The binder, an antibody Fv, covers a surface of Thalassospira sulfide:quinone oxidoreductase made mostly of loops, with some helix. This surface includes an acidic loop, a pair of arginines and a hydrophobic patch.

Target sequence: MKRLSDDLTVSPQLPLEAIDEIAKAGYKTIICNRPDDEDPGQPSFAEISAKAEAAGIKAIFQPVVSGNVTDADADAFAANLADAAKPIFAYCRTGTRCTILWSLANAGALPVQDIIKSASDAGYDMSPLLPRIAARA

Starting design: VH: QVQLVQSGAEVKKPGASVKVSCKAFGYTFGNSAVHWVRQAPGQGLEWVGWILFGDGTTNYAQKFQGRVTMTRDTSISTAYMELSRLRSDDTAVYYCARENQLREVADIWGQGTMVTVSS VL: DIQMTQSPSSVSASVGDRVTIACRASESVGSFLNWYQQRPGKAPQLLIYAASNLESGVPSRFSGSGSGTDFTLTINSLQPEDFATYYCQQDKNSPLTFGGGTKLEIK

The predicted pose of the binder on its target:
Amino acid sequence: MKRLSDDLTVSPQLPLEAIDEIAKAGYKTIICNRPDDEDPGQPSFAEISAKAEAAGIKAIFQPVVSGNVTDADADAFAANLADAAKPIFAYCRTGTRCTILWSLANAGALPVQDIIKSASDAGYDMSPLLPRIAARA
Amino acid sequence: QVQLVQSGAEVKKPGASVKVSCKAFGYTFGNSAVHWVRQAPGQGLEWVGWILFGDGTTNYAQKFQGRVTMTRDTSISTAYMELSRLRSDDTAVYYCARENQLREVADIWGQGTMVTVSS
Amino acid sequence: DIQMTQSPSSVSASVGDRVTIACRASESVGSFLNWYQQRPGKAPQLLIYAASNLESGVPSRFSGSGSGTDFTLTINSLQPEDFATYYCQQDKNSPLTFGGGTKLEIK
């Protein structure tokens, strides 16, 4: 799991058994950016949500199609980041879609070089997204 | 330029193991997936699995579950695939391929490693 | 598992011809369909991703179309370097699966 900001951590797919540890770490919200049924044995959002709610964590379903993160998706993610109880834990298959969403959601709010550096420090190369971040600023 | 360079050809006997390496140049894998795909002589492409380079999480095709182990060394930008209990029908060229981080598609492939399993 | 069926398995064609290669998935893959070119003795190279998007550096004579279960790769005005084997591949679900390949030979 990789911290992008004080309020947001991104991650590859969560196993169900990781949710109790996420709760113990103090996370208040889980955002799922992964559509159901991408891989065999992938926990469904319903399964994640049930376990998260049992542990006192709110679960939000915002699935985003791989390779097609839209500006509308970024706007919805920005709204979720603003409204949700913090700190927030977001996941998809690799953490990449979550990081793209975060990068686009922060266009104009953070300097683009700070967005690129924070993603890079977390292991996600968002430099090819730079023109798109700039256009949304 | 991005390049994946694989280890050299291997000749093995049935029952042995083989470990193939895949080193990245001009690119940092980061948290992206590295795929392994094999091709038996004169045959098509068969997906073996992937490893998330950042945390080592793996996803194997069921056919290889229990015989394949994928690992990586982040300090030298190298991914590995080990296949155990080799049989003659494991004879193939084994490719690694990086997953493009934004599009999540295998876009850069290594040159391939021929593994020959013969009695 | 999602099975990918390619047709034809081979085709003979001349430089300048138009060639169409079909790919069918056993269940819907949406737009999660990629095309690879493999020249003899070489690694596969990505041509088309997400059914219809040309990979950077791929000539515009290549195009992809389709969604769901039925997909087509089209090569307009064949060039000598296009004689290779072509594979479709779905990446909607694991295990990732390839079609059987279409070998394009010079006539």
């Amino acid at each position: 799991m990789k911290r992008l900001s004080d309020d947001l951590t991104v991650s590859p797919q969560l196993p169900l058994e990781a949710i109790d540890e996420i709760a113990k770490a103090g996370y208040k919200t889980i955002i799922c950016n992964r559509p159901d049924d991408e891989d065999p044995g992938q926990p469904s959002f319903a399964e994640i949500s049930a376990k998260a709610e049992a542990a006192g964590i709110k679960a939000i379903f915002q699935p985003v199609v791989s390779g097609n993160v839209t500006d509308a998706d970024a706007d919805a993610f920005a709204a979720n980041l603003a409204d949700a109880a913090k700190p927030i834990f977001a996941y998809c298959r690799t953490g990449t879609r979550c990081t793209i969403l975060w990068s686009l959601a922060n266009a104009g709010a953070l300097p683009v070089q700070d967005i690129i550096k924070s993603a890079s420090d977390a292991g996600y190369d968002m430099s090819p997204l730079l023109p798109r971040i700039a256009a949304r600023a | 330029q991005v390049q994946l360079v694989q280890s050299g050809a291997e000749v093995k006997k049935p029952g042995a193991s083989v470990k193939v390496s895949c080193k990245a140049f001009g690119y940092t894998f980061g948290n992206s997936a590295v795929h392994w795909v094999r091709q038996a002589p004169g045959q098509g492409l068969e997906w073996v699995g992937w490893i998330l380079f950042g945390d080592g999480t793996t996803n194997y095709a069921q056919k290889f579950q229990g015989r394949v182990t994928m690992t990586r060394d982040t300090s030298i930008s190298t991914a590995y695939m080990e296949l155990s209990r080799l049989r003659s029908d494991d004879t193939a060229v084994y490719y690694c391929a990086r997953e493009n981080q934004l599009r999540e598609v295998a876009d850069i492939w290594g040159q391939g490693t021929m593994v020959t399993v013969s009695s | 598992d999602i099975q990918m069926t390619q047709s034809p398995s081979s085709v003979s064609a001349s430089v300048g011809d138009r060639v169409t290669i079909a790919c069918r998935a056993s269940e819907s893959v949406g737009s999660f369909l990629n095309w690879y070119q493999q020249r003899p003795g070489k690694a596969p190279q990505l041509l088309i991703y997400a059914a219809s998007n040309l990979e950077s550096g791929v000539p515009s004579r290549f195009s992809g179309s389709g969604s769901g279960t039925d997909f087509t790769l089209t090569i307009n005005s064949l060039q000598p370097e296009d004689f290779a084997t072509y594979y479709c591949q779905q990446d909607k679900n694991s295990p990732l699966t390839f079609g059987g390949g279409t070998k394009l030979e010079i006539k």

Numbering is sequential along each chain, and binder residues are marked VH or VL. Every structure and binding outcome described here is computed rather than measured.

## VH Leu52Trp

Following mutation of VH leucine 52 to tryptophan, the complex shows greatly impaired predicted binding relative to the starting design. The leucine, in CDR-H2, rests against target Pro12. The variant cannot be placed reliably, so its contacts are unknown, but the indole may be too bulky here.

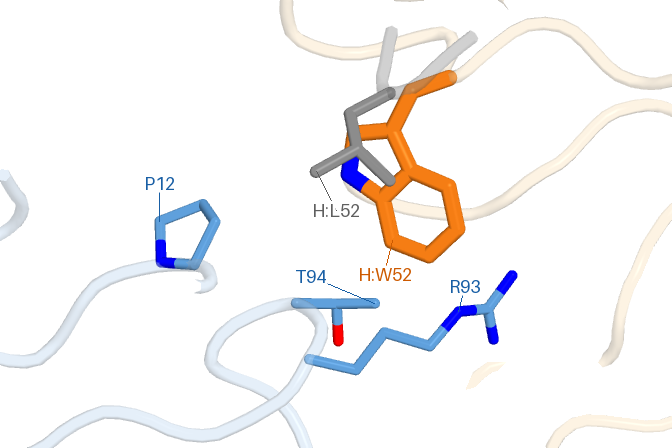
VH leucine 52 (gray) to tryptophan (orange), with target Pro12, Arg93 and Thr94 (blue). In every panel, a dashed line is a polar contact in that particular model; the description keeps to bonds found in a majority of the models.

## VH Leu52Phe

The VH leucine 52 to phenylalanine variant, set against the running best, is a weaker predicted binder. Its placement is again uncertain. Both aromatic replacements lose ground, suggesting that the space beside target Pro12 suits a smaller aliphatic group.

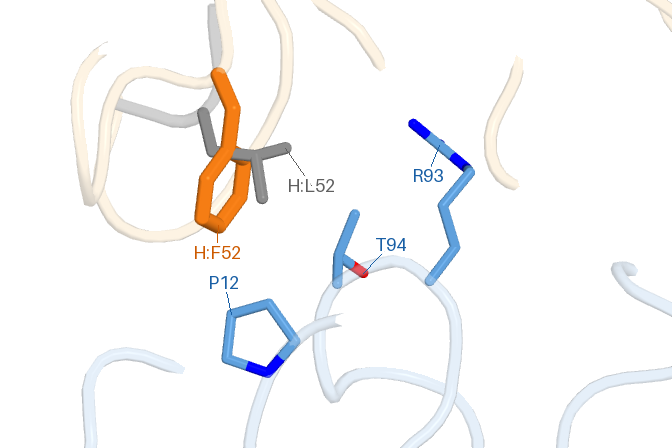
VH leucine 52 to phenylalanine, with target Pro12, Arg93 and Thr94.

## VL Ser94Asp

Mutating VL serine 94 to aspartate produces looser predicted binding. This CDR-L3 serine makes a backbone hydrogen bond with target Glu38, bonds to Asp39 and lies against Asp39 and Pro40. No dependable structure emerges for the variant, but this acidic loop plausibly repels an added carboxylate.

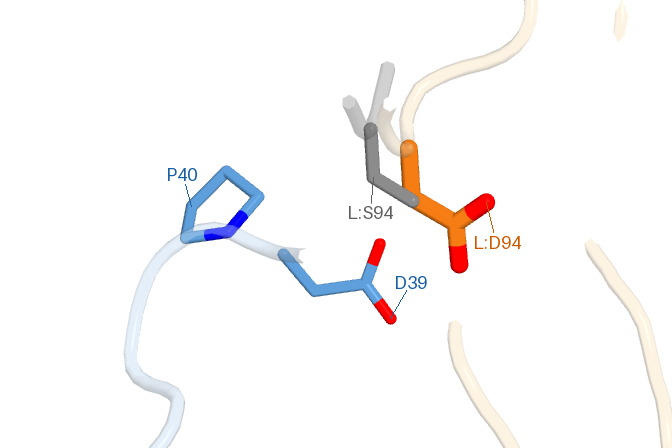
VL serine 94 to aspartate, with target Asp39 and Pro40.

## VH Gln101Tyr

Following mutation of VH glutamine 101 to tyrosine, modelled binding is severely impaired. The glutamine, in CDR-H3, touches target Tyr124 and hydrogen-bonds to the Asp125 backbone. A rigid ring may be unable to reproduce that arrangement, although the variant's geometry is unresolved. The starting design remains the running best.

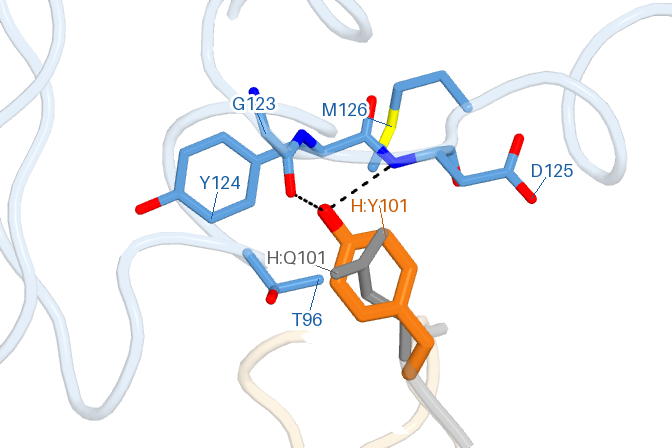
VH glutamine 101 to tyrosine, with target Gly123, Tyr124 and Asp125.

## VL Asn93Arg

The VL asparagine 93 to arginine variant is a stronger predicted binder and becomes the running best. The CDR-L3 asparagine hydrogen-bonds to the backbone of target Asp37 and Glu38, whereas arginine lies against Glu38. Its positive charge probably complements the acidic loop, though no salt bridge appears. Elsewhere, VH Glu104 gains contact with target Thr96, and VH Gln101 loses contact with target Tyr124.

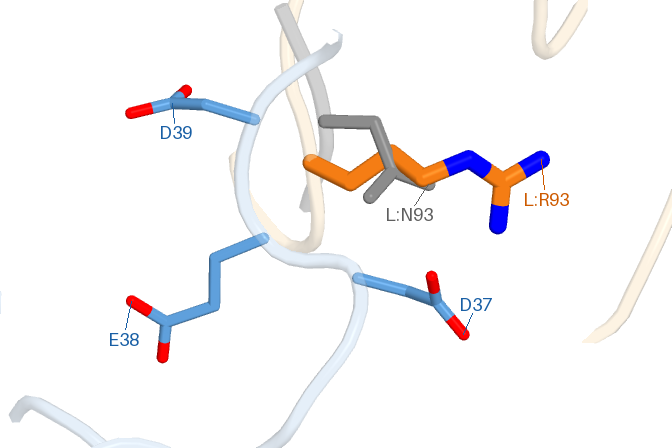
VL asparagine 93 to arginine, with target Asp37, Glu38 and Asp39.

## VH Leu102Ile

Mutating VH leucine 102 to isoleucine produces tighter computed binding and is carried forward. Either side chain at this CDR-H3 position meets the hydrophobic patch of target Ile100, Met126, Pro128 and Leu129. The unchanged partners do not explain the gain; branching nearer the backbone may improve the fit.

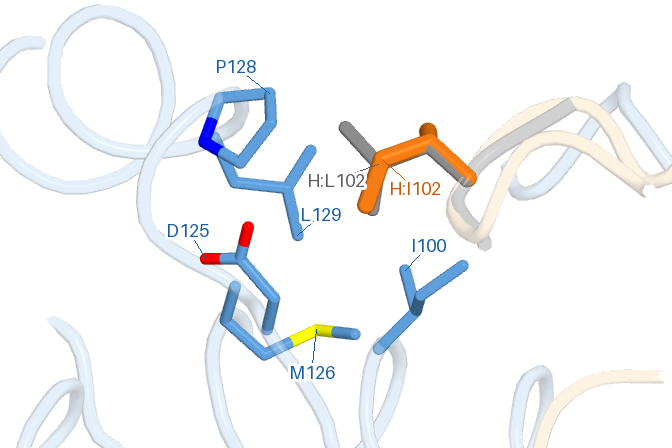
VH leucine 102 to isoleucine, with target Ile100, Met126, Pro128 and Leu129.

## VH Asn31Ile

Following mutation of VH asparagine 31 to isoleucine, predicted binding falls sharply. This CDR-H1 asparagine hydrogen-bonds to the backbone of target Ala122 and Gly123 and sits against Gly123 and Tyr124. The variant has no reliable placement, but isoleucine's side chain cannot form hydrogen bonds, a likely cause of the loss.

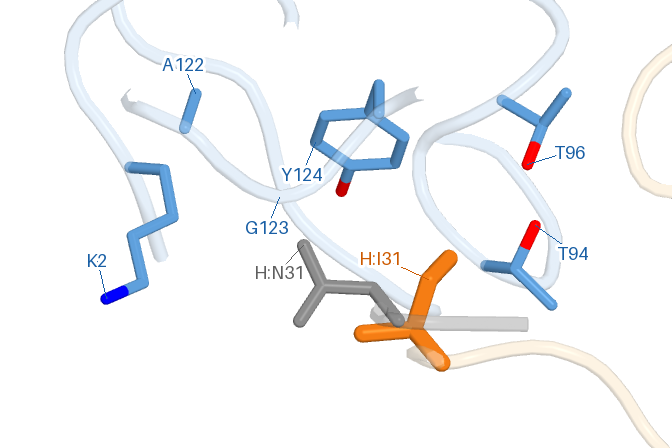
VH asparagine 31 to isoleucine, with target Ala122, Gly123 and Tyr124.

## VH Asp55Ser

The VH aspartate 55 to serine variant is predicted to be a much weaker binder than the running best. Both residues, in CDR-H2, only graze target Pro12. Elsewhere, VL Ser94 gains contact with target Pro40, while VH Glu104 loses target Thr96. These small shifts do not explain so large a decline.

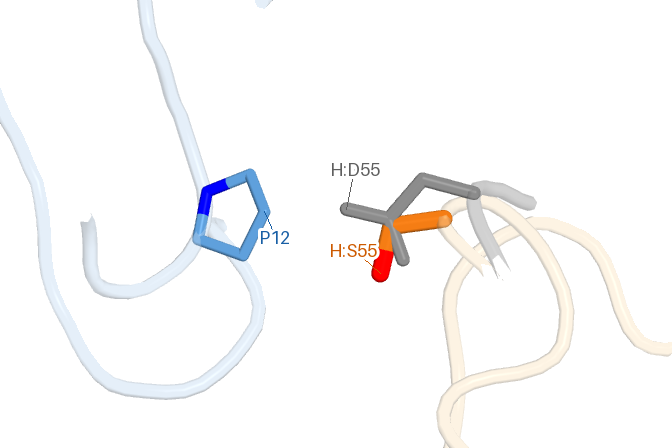
VH aspartate 55 to serine, with target Pro12.

## VL Phe32Leu

Mutating VL phenylalanine 32 to leucine produces much tighter predicted binding, giving a new running best. The CDR-L1 phenylalanine covers target Val65 and Ser66. Leucine touches only Val65, and VH Glu104 now settles against target Ser66. The smaller side chain may preserve hydrophobic contact while making room for that glutamate.

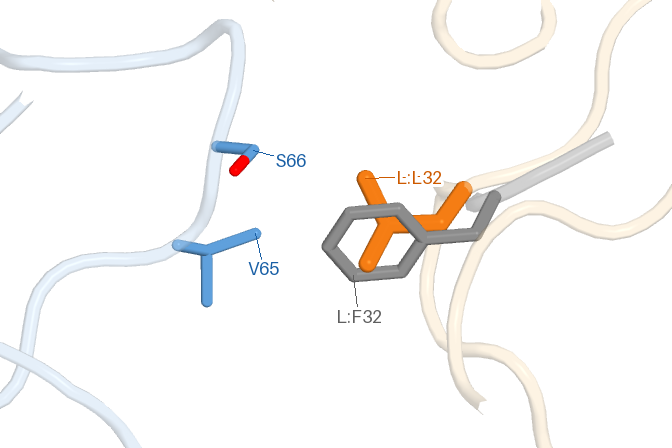
VL phenylalanine 32 to leucine, with target Val65 and Ser66.

## VH Asn31Thr

Following mutation of VH asparagine 31 to threonine, the complex shows impaired modelled binding. Threonine still touches target Gly123 and Tyr124, but the hydrogen bonds to Ala122 and Gly123 disappear. VH Leu52 also loses target Pro12, and VH Gln101 its bond to target Asp125. Together with the isoleucine result, this suggests that the site needs asparagine's amide, for which a hydroxyl is no substitute.

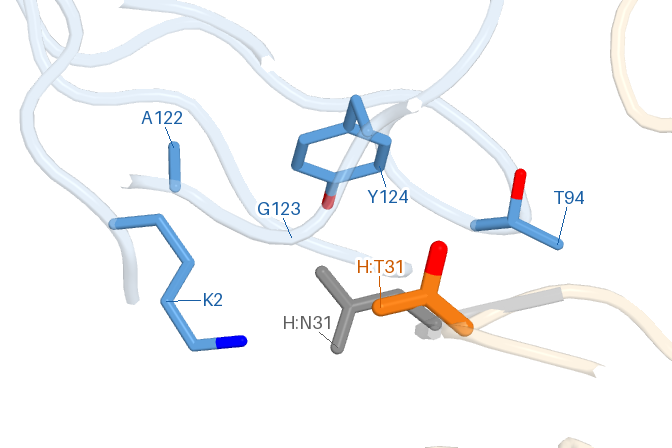
VH asparagine 31 to threonine, with target Ala122, Gly123 and Tyr124.

## VH Gln101Tyr in a new background

The VH glutamine 101 to tyrosine variant, set against the current running best, is a far weaker predicted binder. Tyrosine lies against target Tyr124 and Asp125 and bonds to the backbone of Gly123 instead of Asp125. VL Ser94 gains packing against target Asp39, but VH Glu104 loses its hydrogen bond to target Thr94 and its contact with Thr96. The ring may fit only by disturbing CDR-H3.

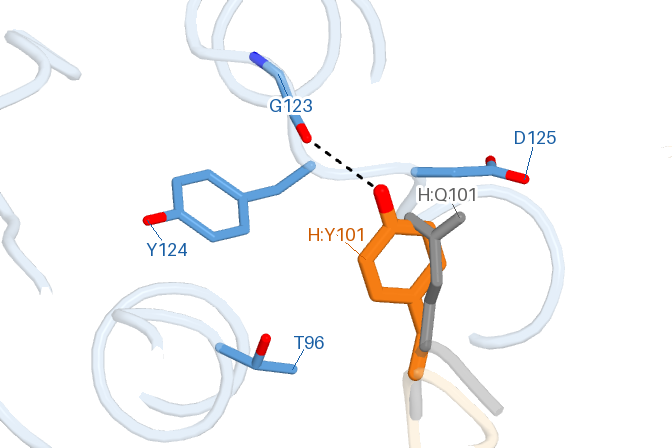
VH glutamine 101 to tyrosine, with target Thr96, Gly123, Tyr124 and Asp125.

## VH Asp55Tyr

Mutating VH aspartate 55 to tyrosine produces roughly equivalent predicted binding and is not retained. Where aspartate merely brushes target Pro12, tyrosine contacts Lys2 and Pro12 and hydrogen-bonds to Tyr124. Additional contacts therefore need not improve a design.

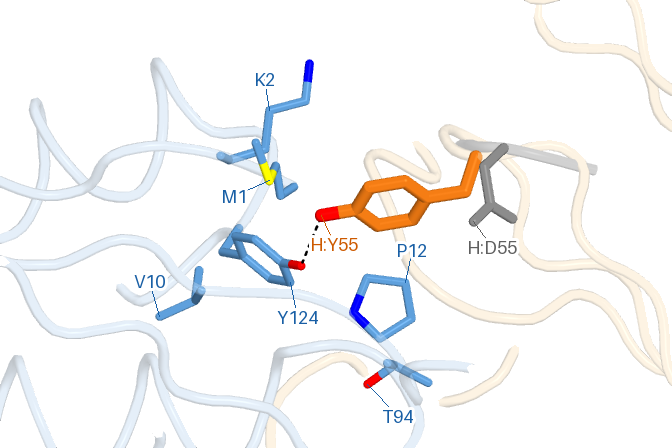
VH aspartate 55 to tyrosine, with target Lys2, Pro12 and Tyr124.

## VH Arg103Thr

Following mutation of VH arginine 103 to threonine, computed binding is essentially unchanged, and arginine stays. Either residue only skims target Ser66 and Gly67, so this CDR-H3 side chain probably contributes little directly.

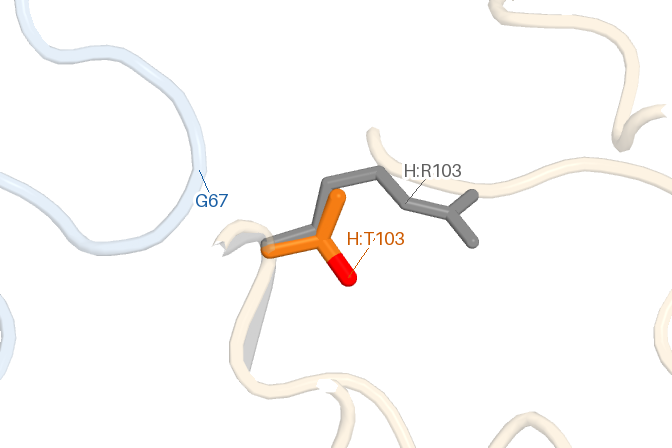
VH arginine 103 to threonine, with target Gly67.

## VH Asp55Ser in a new background

The VH aspartate 55 to serine variant is predicted to bind about as well as the running best, which keeps aspartate. Serine gives up the faint contact with target Pro12. The same mutation is costly before VL Leu32 is introduced, so its effect may depend on background, though the contacts do not show why.

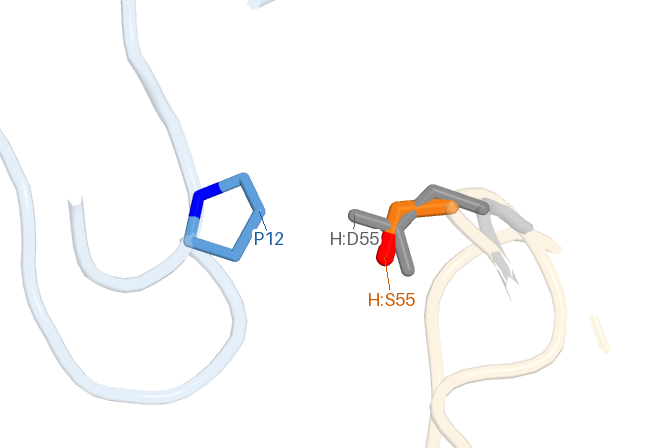
VH aspartate 55 to serine, with target Pro12.

## VL Ser31Lys

Mutating VL serine 31 to lysine produces comparable modelled binding and is not carried forward. Neither residue at this CDR-L1 position contacts the target consistently, so the added charge apparently finds no partner.

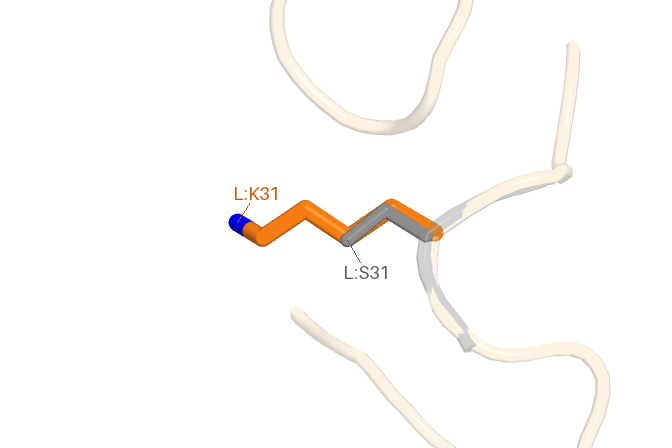
VL serine 31 to lysine, with no target residue near enough to draw.

## VL Ser94Thr

Following mutation of VL serine 94 to threonine, predicted binding is about the same, and serine stays. Threonine preserves the backbone hydrogen bond with target Glu38 and the bond to Asp39. Given the aspartate result, a small neutral hydroxyl seems to suit this position.

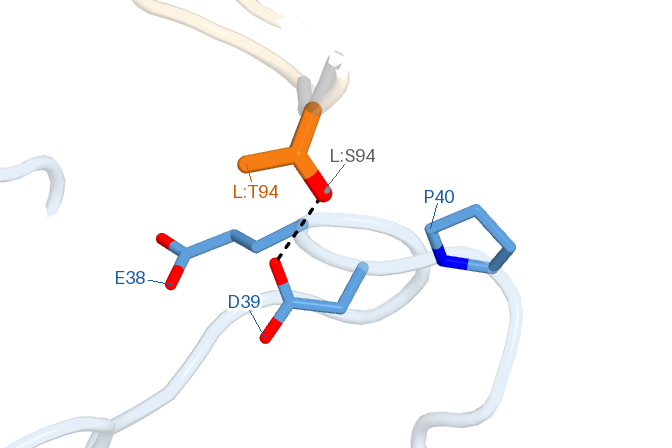
VL serine 94 to threonine, with target Glu38, Asp39 and Pro40.

## The resulting design

The overall best combines VL asparagine 93 to arginine, VH leucine 102 to isoleucine and VL phenylalanine 32 to leucine. Its interface is confidently modelled, and its predicted binding is far stronger than that of the starting design.

Final design: VH: QVQLVQSGAEVKKPGASVKVSCKAFGYTFGNSAVHWVRQAPGQGLEWVGWILFGDGTTNYAQKFQGRVTMTRDTSISTAYMELSRLRSDDTAVYYCARENQIREVADIWGQGTMVTVSS VL: DIQMTQSPSSVSASVGDRVTIACRASESVGSLLNWYQQRPGKAPQLLIYAASNLESGVPSRFSGSGSGTDFTLTINSLQPEDFATYYCQQDKRSPLTFGGGTKLEIK

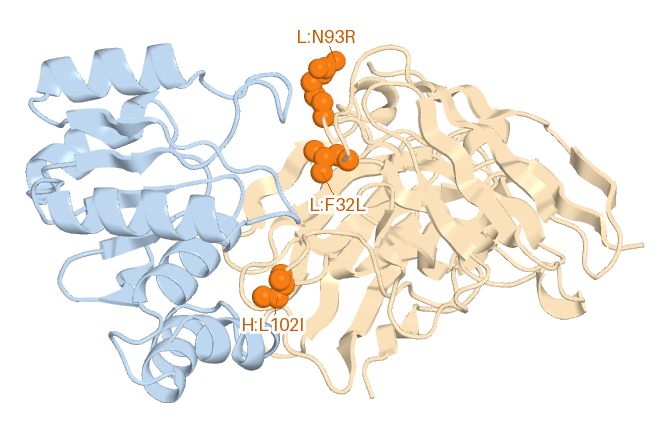
The final complex, with the target pale blue, the binder pale orange and the mutated side chains as orange spheres.

The predictions favor branched aliphatic side chains at the hydrophobic sites: isoleucine at VH 102 against the patch around target Met126, leucine at VL 32 against target Val65, and leucine at VH 52 against target Pro12. They favor amides at VH 31 and VH 101 to bond with the target backbone, and arginine at VL 93 with serine or threonine at VL 94 along the acidic loop.

In the final model, VH Glu99 forms a salt bridge with target Arg93, and VH Glu104 with both Arg93 and Arg97. VH Trp50 also rests against target Arg93, and VH Asn59 bonds to target Asp39, although no variant tests these binder positions. VH 103 and VL 31 tolerate the replacements tried, while VH 55 responds inconsistently.

The predictions argue against aromatic rings at VH 52, VH 101 and VL 32, a negative charge at VL 94, and replacements that sacrifice the hydrogen bonds of VH Asn31.